# Nanobody variants against a bacterial nucleotidyl transferase domain

The starting design was a nanobody (VHH) set against a helix and the following loop of a bacterial polymerase nucleotidyl transferase domain-containing protein.

Target sequence: MAKARQEIKRIIKRYAIELEKLGIITKKIMIYGSYAKGHPREGSDIDLLVISEDFKGRNLRERLEILGLAAGRVFEPIEARGYTEEEIIDKERGSFLDEIVTNGIAVSL

Starting nanobody: QLQLVESGGGLVQAGGSMRLSCAASRNIADYTVGWHRQAPGKQRELVAKILGVTPEYADSVKGRFTISRDNTKNTVYLQMNSLKVEDTAVYYCAALHLPTTRMYWGQGTQVTVSS

Folding the sequences together gives this model.
Amino acid sequence: MAKARQEIKRIIKRYAIELEKLGIITKKIMIYGSYAKGHPREGSDIDLLVISEDFKGRNLRERLEILGLAAGRVFEPIEARGYTEEEIIDKERGSFLDEIVTNGIAVSL
Amino acid sequence: QLQLVESGGGLVQAGGSMRLSCAASRNIADYTVGWHRQAPGKQRELVAKILGVTPEYADSVKGRFTISRDNTKNTVYLQMNSLKVEDTAVYYCAALHLPTTRMYWGQGTQVTVSS
Repeated sequence: MAKARQEIKRIIKRYAIELEKLGIITKKIMIYGSYAKGHPREGSDIDLLVISEDFKGRNLRERLEILGLAAGRVFEPIEARGYTEEEIIDKERGSFLDEIVTNGIAVSL
Repeated sequence: QLQLVESGGGLVQAGGSMRLSCAASRNIADYTVGWHRQAPGKQRELVAKILGVTPEYADSVKGRFTISRDNTKNTVYLQMNSLKVEDTAVYYCAALHLPTTRMYWGQGTQVTVSS
């Protein structure tokens, strides 16, 4: 059974807390993928875009390690991508990142 | 791919004890591992998880259940004491791979607590 919207929001709030413990203060989190499109299935990943200036100076591997550890602490299948605000501003039109920013669902933290 | 196989379930009287085991098909050092349960007509709920050496428990089982892992055997255990009828459920082993955040599930094992 797929998770309800309120449960997803509670999970994301816990995720943000775990990221903060790891040194990543989140500026904004957006939901994309099946939960944003309204057709999640049981076992669907929770696809997140995490915007934080604390990703500055960290390469892709370092970002994924931090994001994965936080997901492990929450024990939820959170597939997250981390970017800085500057990287969001510099996105290519029509890119995957552009689609998420344009069509994703922002989460009130 | 990670395969998880639960064992140890069955019928037990209230007040009794039971130990569940979960054998993983490979090394699980890079995983959070744990147990969920699902009673008939209810949503699956977290029972216990362990990341590294730090366990966490649902309030409903705290003090009665103990999660542990044996790294040399790639096995996760759930010791269940002071069992209650409301503990009756299918118990699922779960593992989340930290680098990829993929989550794997076992087939489940039935635990039935009779009064």

All structures and outcomes here were computed, and none was checked by experiment. Numbering runs sequentially along each chain, not by an antibody scheme.

The interface centred on target Phe75, surrounded by the nanobody's Thr32 (CDR1), His36 and Leu46 (framework), Lys49 (CDR2), and Ala94, Leu96 and Met103 (CDR3). Binder Thr32, Lys49 and Thr101 hydrogen-bonded to the target backbone at Gly72, Arg73 and Ile78, respectively, and framework Arg44 formed a salt bridge with target Glu42.

## CDR1 and the contacts around Phe75

Each round modified the parent, the best nanobody so far. The first changed threonine 32, which lay against target Gly72 and Phe75, to asparagine. This was predicted to weaken binding. Asn32 kept the hydrogen bond but no longer nestled against Gly72, suggesting that a β-branched side chain fits better there.

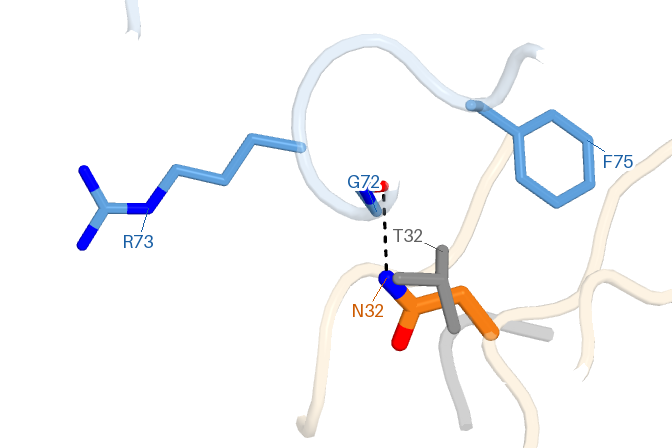
Threonine 32 to asparagine, with the old side chain gray, the new one orange, and target Gly72, Arg73 and Phe75 blue. Only one of the repeated predictions is pictured each time, with dashes for its possible hydrogen bonds; a bond that most other predictions lack is treated as absent in the text.

Round 2 changed lysine 49 to valine and threonine 101 to leucine. Besides their backbone bonds, the lysine touched target Phe75 and the threonine touched Gly68 and Ala71. The calculation strongly disfavored the pair and gave no reliable placement. Neither new side chain can hydrogen-bond, so two anchors may have gone at once.

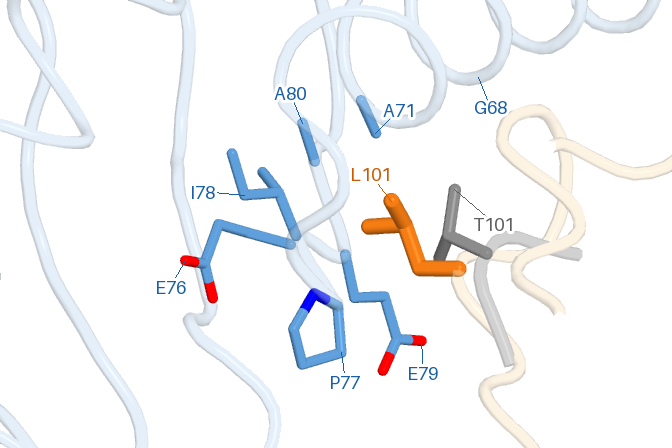
Threonine 101 to leucine, overlaid on the parent's pose near target Gly68, Ala71 and Ile78.

In round 3, CDR1 glycine 34, which grazed target Phe75, went to methionine. The substitution was computed to be unfavorable. The nanobody adopted a different pose, with Met34 just reaching target Leu69, perhaps because the original arrangement left no room for a side chain.

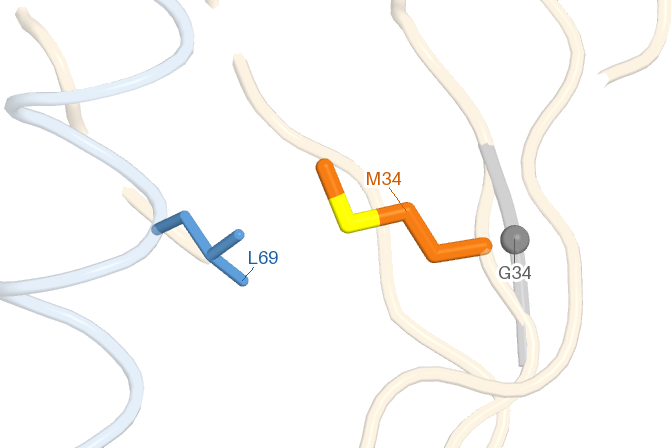
Glycine 34 to methionine near target Leu69, with the parent overlaid on the new pose.

Round 4 combined threonine 32 to valine, beside target Gly72 and Phe75, with proline 99 to leucine, at a CDR3 position lacking stable contact. The pair was predicted to strengthen binding and became the parent. Val32 kept both neighbours but lost the hydrogen bond, while Leu99 reached Arg61, Leu64 and Glu65 on the target helix. Leucine can cover both Leu64 and the aliphatic stems of the charged residues, a plausible gain, though this round did not separate the substitutions.

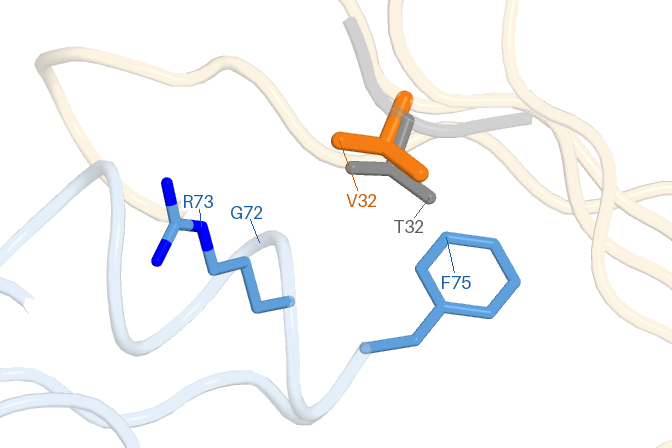
Threonine 32 to valine, beside target Gly72, Arg73 and Phe75.

## The hydrophobic face of CDR3 and the CDR2 flank

Round 5 changed leucines 96 and 99 to isoleucine. The former rested on target Phe75 and Glu76, the latter on Arg61, Leu64 and Glu65. Predicted binding weakened sharply. Ile96 retained its partners, but Ile99 only brushed Glu65, and binder Leu51 left target Arg73. Branching nearer the backbone probably made residue 99 a poorer fit to the helix.

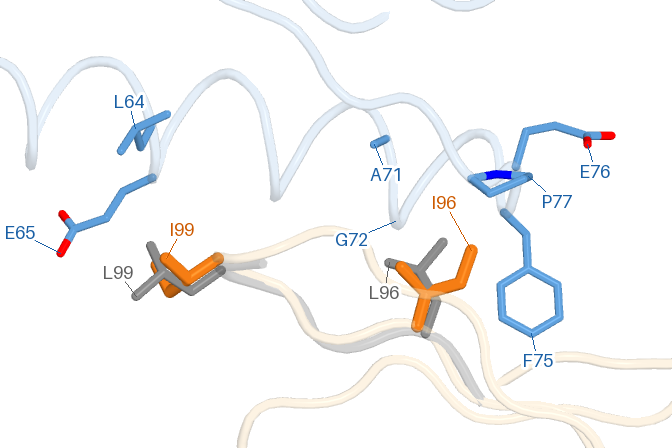
Leucines 96 and 99 to isoleucine, with target Leu64, Glu65, Phe75 and Glu76.

Next came CDR2 leucine 51 to threonine and methionine 103 to isoleucine. The leucine had contacted target Leu69 and Arg73, and the methionine had lain along Phe75, Glu76 and Pro77. This was computed to be highly unfavorable, and no dependable pose emerged. Both replacements have less reach and may have left nonpolar surface uncovered.

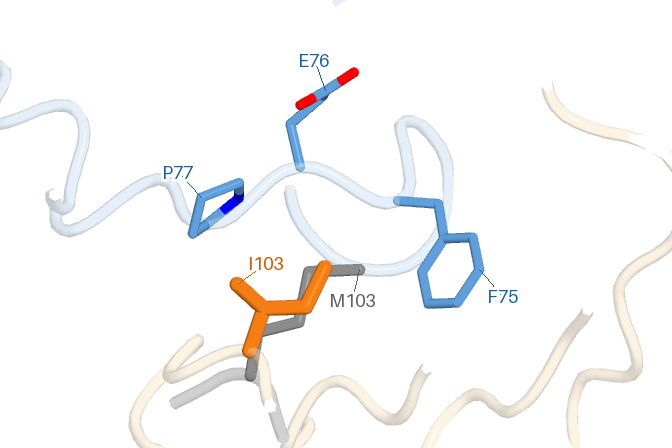
Methionine 103 to isoleucine, with target Phe75, Glu76 and Pro77.

Round 7 took leucine 99, on the target helix, to arginine, and methionine 103, on the Phe75 loop, to phenylalanine. The calculation heavily disfavored them. Phe103 kept the loop contacts, but Arg99 found no lasting partner, possibly repelled by target Arg61. Binder leucines 51, 96 and 98 also lost contacts, while framework His36 bonded to the Phe75 backbone and Gln43 reached target Lys3 and Ala4.

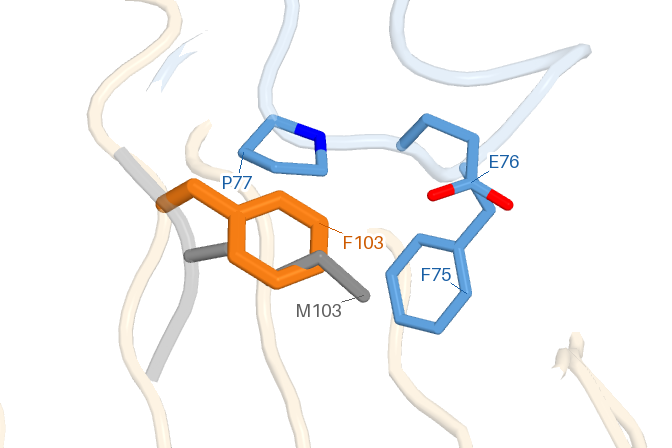
Methionine 103 to phenylalanine, beside target Phe75, Glu76 and Pro77.

In round 8, CDR2 glycine 52, which had no persistent target contact, went to tyrosine. The calculation favored this, and it was carried forward. Tyr52 made no stable contact either, and binder Leu51 slipped off target Arg73, so the contacts do not explain the gain.

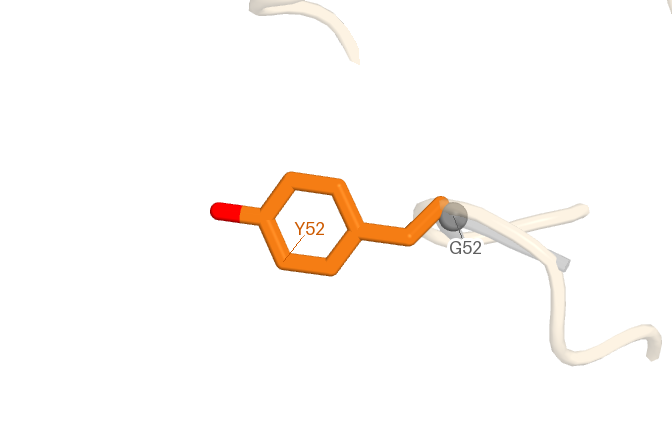
Glycine 52 to tyrosine, with no target residue close enough to draw.

Round 9 paired leucine 99 to alanine with methionine 103 to phenylalanine. In this parent the leucine touched target Leu64 and Glu65, and the methionine spanned Phe75 to Pro77. Binding was predicted to weaken greatly. Ala99, probably too short, scarcely reached Leu64, and binder Thr101 lost its hold on target Ala71 and Ile78. The framework contacts of round 7 reappeared, hinting that Phe103, though still on the loop, nudged the nanobody.

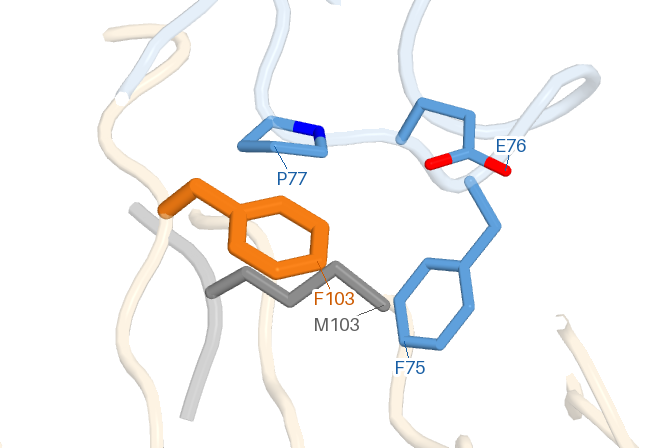
Methionine 103 to phenylalanine, shown with target Phe75, Glu76 and Pro77.

CDR3 leucine 98, which leaned on target Leu69, was changed to tyrosine in round 10. This alone was computed to be very unfavorable. Tyr98 merely skimmed Gly68 and Leu69, and binder Leu99 lost target Leu64. The larger ring may have kept CDR3 from settling against the helix.

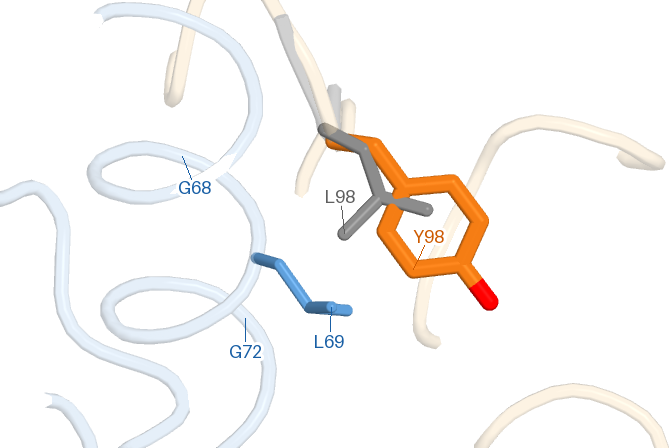
Leucine 98 to tyrosine, near target Gly68, Leu69 and Gly72.

Round 11 changed the same leucine 98 to glutamate, along with methionine 103, on the Phe75 loop, to isoleucine. The pair was strongly disfavored by the calculation, which could not place the nanobody with confidence. A charge beside target Leu69 would probably be costly, and isoleucine may have fitted the loop poorly.

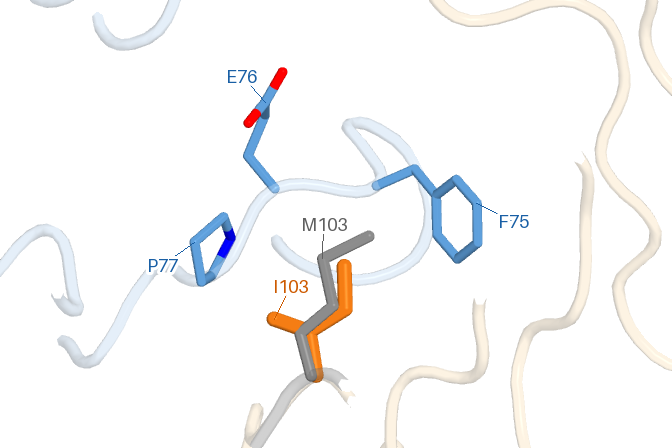
Methionine 103 to isoleucine, near target Phe75, Glu76 and Pro77.

## The Phe75 pocket and its polar rim

Round 12 changed CDR1 valine 33 and CDR2 lysine 49 to methionine. The valine grazed target Phe75, while the lysine touched that ring and bonded to the Arg73 backbone, close to the like charge of target Arg14. The result was computed to be unfavorable. Met33 remained marginal, and Met49 lay against Arg73 and Phe75 without the hydrogen bond. That bond may be worth more than relief from charge repulsion.

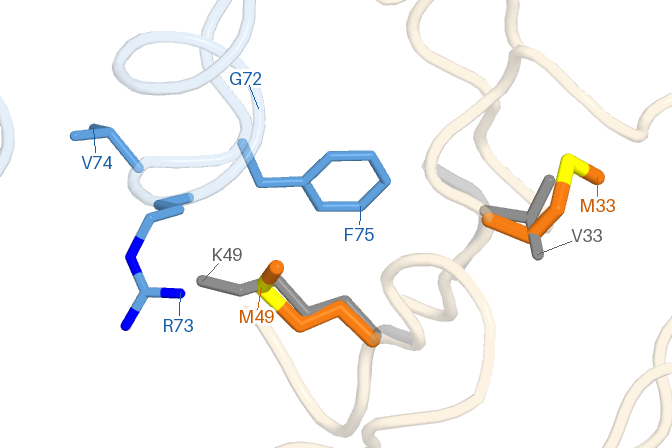
Lysine 49 and valine 33 to methionine, with target Gly72 through Phe75.

Round 13 returned valine 32, against target Gly72 and Phe75, to threonine, and changed CDR3 arginine 102, which had no regular partner, to lysine. Together they were predicted to strengthen binding, and both were kept. Thr32 regained its Gly72 hydrogen bond, and Lys102 formed a salt bridge with target Asp45. Binder Leu51 recovered target Arg73, although Leu98, Thr101 and Met103 shed some packing. Either new polar interaction could account for the gain.

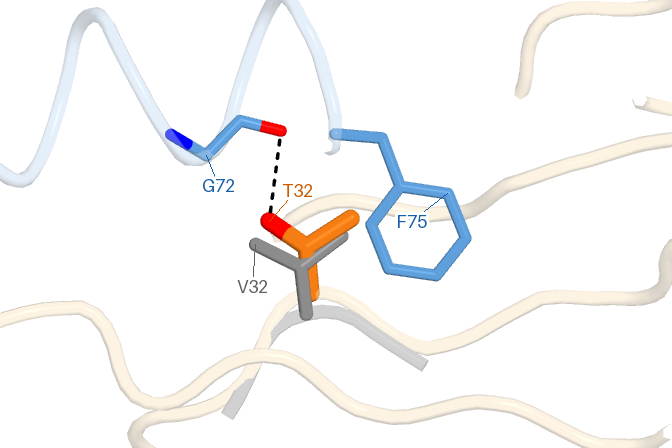
Valine 32 to threonine, beside target Gly72 and Phe75.

In round 14, lysine 49, still bonded to target Arg73, went to leucine, and CDR3 alanine 95, at the fringe of Phe75, to threonine. The calculation disfavored this variant. Leu49 kept only the Phe75 contact, Thr95 stayed peripheral, and binder Leu96 gained target Ala71. The missing backbone bond was again a likely cost.

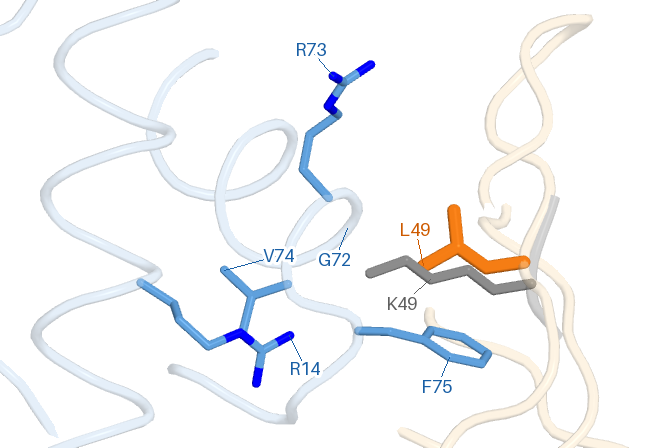
Lysine 49 to leucine, with target Arg14, Arg73 and Phe75.

## Along the target helix

Round 15 combined glycine 34 to arginine, at the edge of target Phe75, with leucine 99 to isoleucine, over Arg61, Leu64 and Glu65. A large loss of binding was predicted, with no trustworthy pose. Crowding at position 34 and a poorer helix fit at 99 would both agree with earlier rounds.

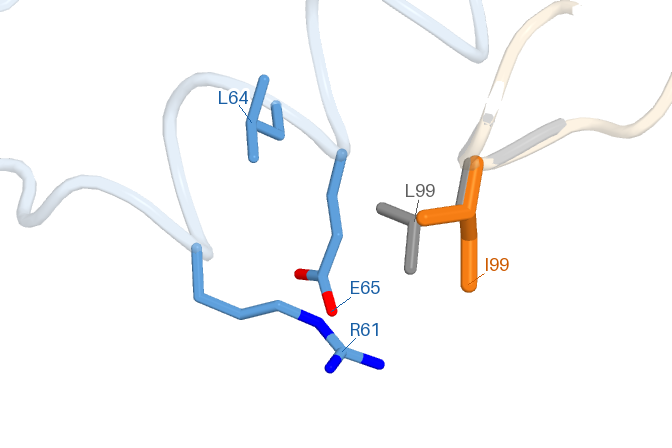
Leucine 99 to isoleucine, overlaid on the parent's pose beside target Arg61, Leu64 and Glu65.

Round 16 changed lysine 49 to tryptophan and leucine 51 to tyrosine. The lysine had engaged target Arg73 and Phe75, and the leucine Leu69 and Arg73. The pair was computed to be strongly unfavorable. Trp49 preserved the backbone bond, Tyr51 touched Gly72 and hydrogen-bonded to Arg73, and binder Leu96 and Met103 added contacts. However, Leu99 lost target Arg61 and Leu64, so the rings may have been accommodated at the expense of the helix contact.

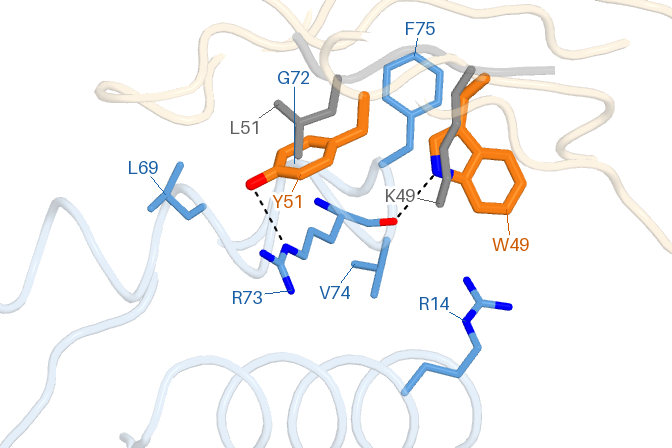
Lysine 49 to tryptophan and leucine 51 to tyrosine, with target Leu69, Gly72, Arg73 and Phe75.

In round 17, leucine 98, by then only brushing target Gly68, Leu69 and Gly72, went to serine, and methionine 103, on Phe75 and Pro77, to asparagine. These were predicted to weaken binding severely, and the pose was uncertain. Small polar side chains presumably suited this largely nonpolar surface poorly.

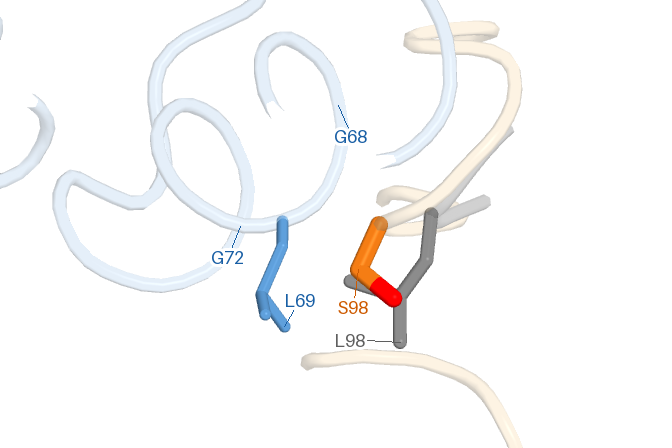
Leucine 98 to serine, near target Gly68, Leu69 and Gly72.

Round 18 returned leucine 99, lying on target Arg61, Leu64 and Glu65, to proline. The reversion was disfavored by the calculation. Pro99 held no stable contact, and binder Leu51 lost target Leu69. This isolated the leucine's value and supported its proposed role in round 4.

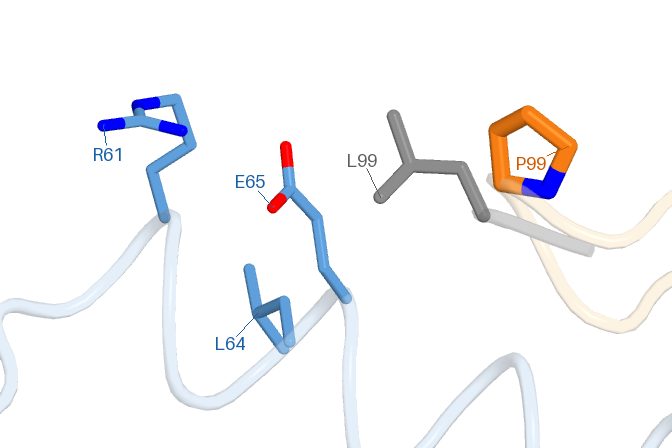
Leucine 99 to proline, with target Arg61, Leu64 and Glu65.

## The interface as a whole

The best design came from round 13: QLQLVESGGGLVQAGGSMRLSCAASRNIADYTVGWHRQAPGKQRELVAKILYVTPEYADSVKGRFTISRDNTKNTVYLQMNSLKVEDTAVYYCAALHLLTTKMYWGQGTQVTVSS

It differed from the start by Tyr52, Leu99 and Lys102, had a confidently modelled interface, and was predicted to bind far better.

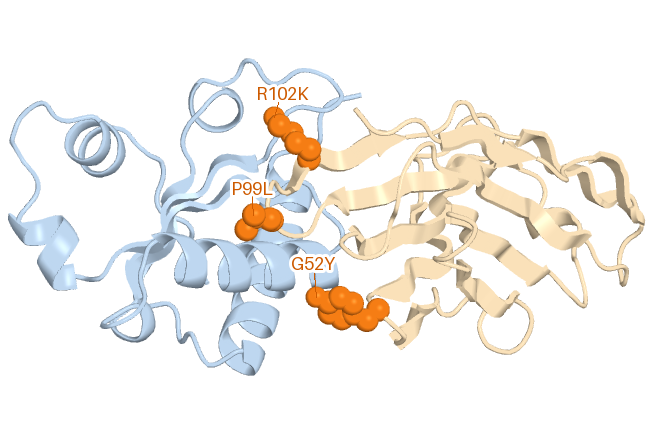
The whole final complex, target pale blue and nanobody pale orange, with side chains that differ from the start as orange spheres.

The predictions favor enclosing target Phe75 with binder Thr32, His36, Leu46, Lys49, Ala94, Leu96 and a flexible Met103, while leucines at 99 and 51 cover the target helix. They also favor backbone hydrogen bonds from Thr32, Lys49 and Thr101. Lys102, facing target Asp45, was favored in company with Thr32, and Tyr52 helped for no evident reason.

They argue against bulk at binder position 34, asparagine at 32, tyrosine at 98 and proline at 99. Other replacements of Leu99, polar residues at 98, and every replacement of Lys49, Leu51 or Met103 were also disfavored, though only tested in pairs. Above all, they favor holding the Phe75 loop and the helix together, since new contacts elsewhere never made up for loosening residue 99 from the helix.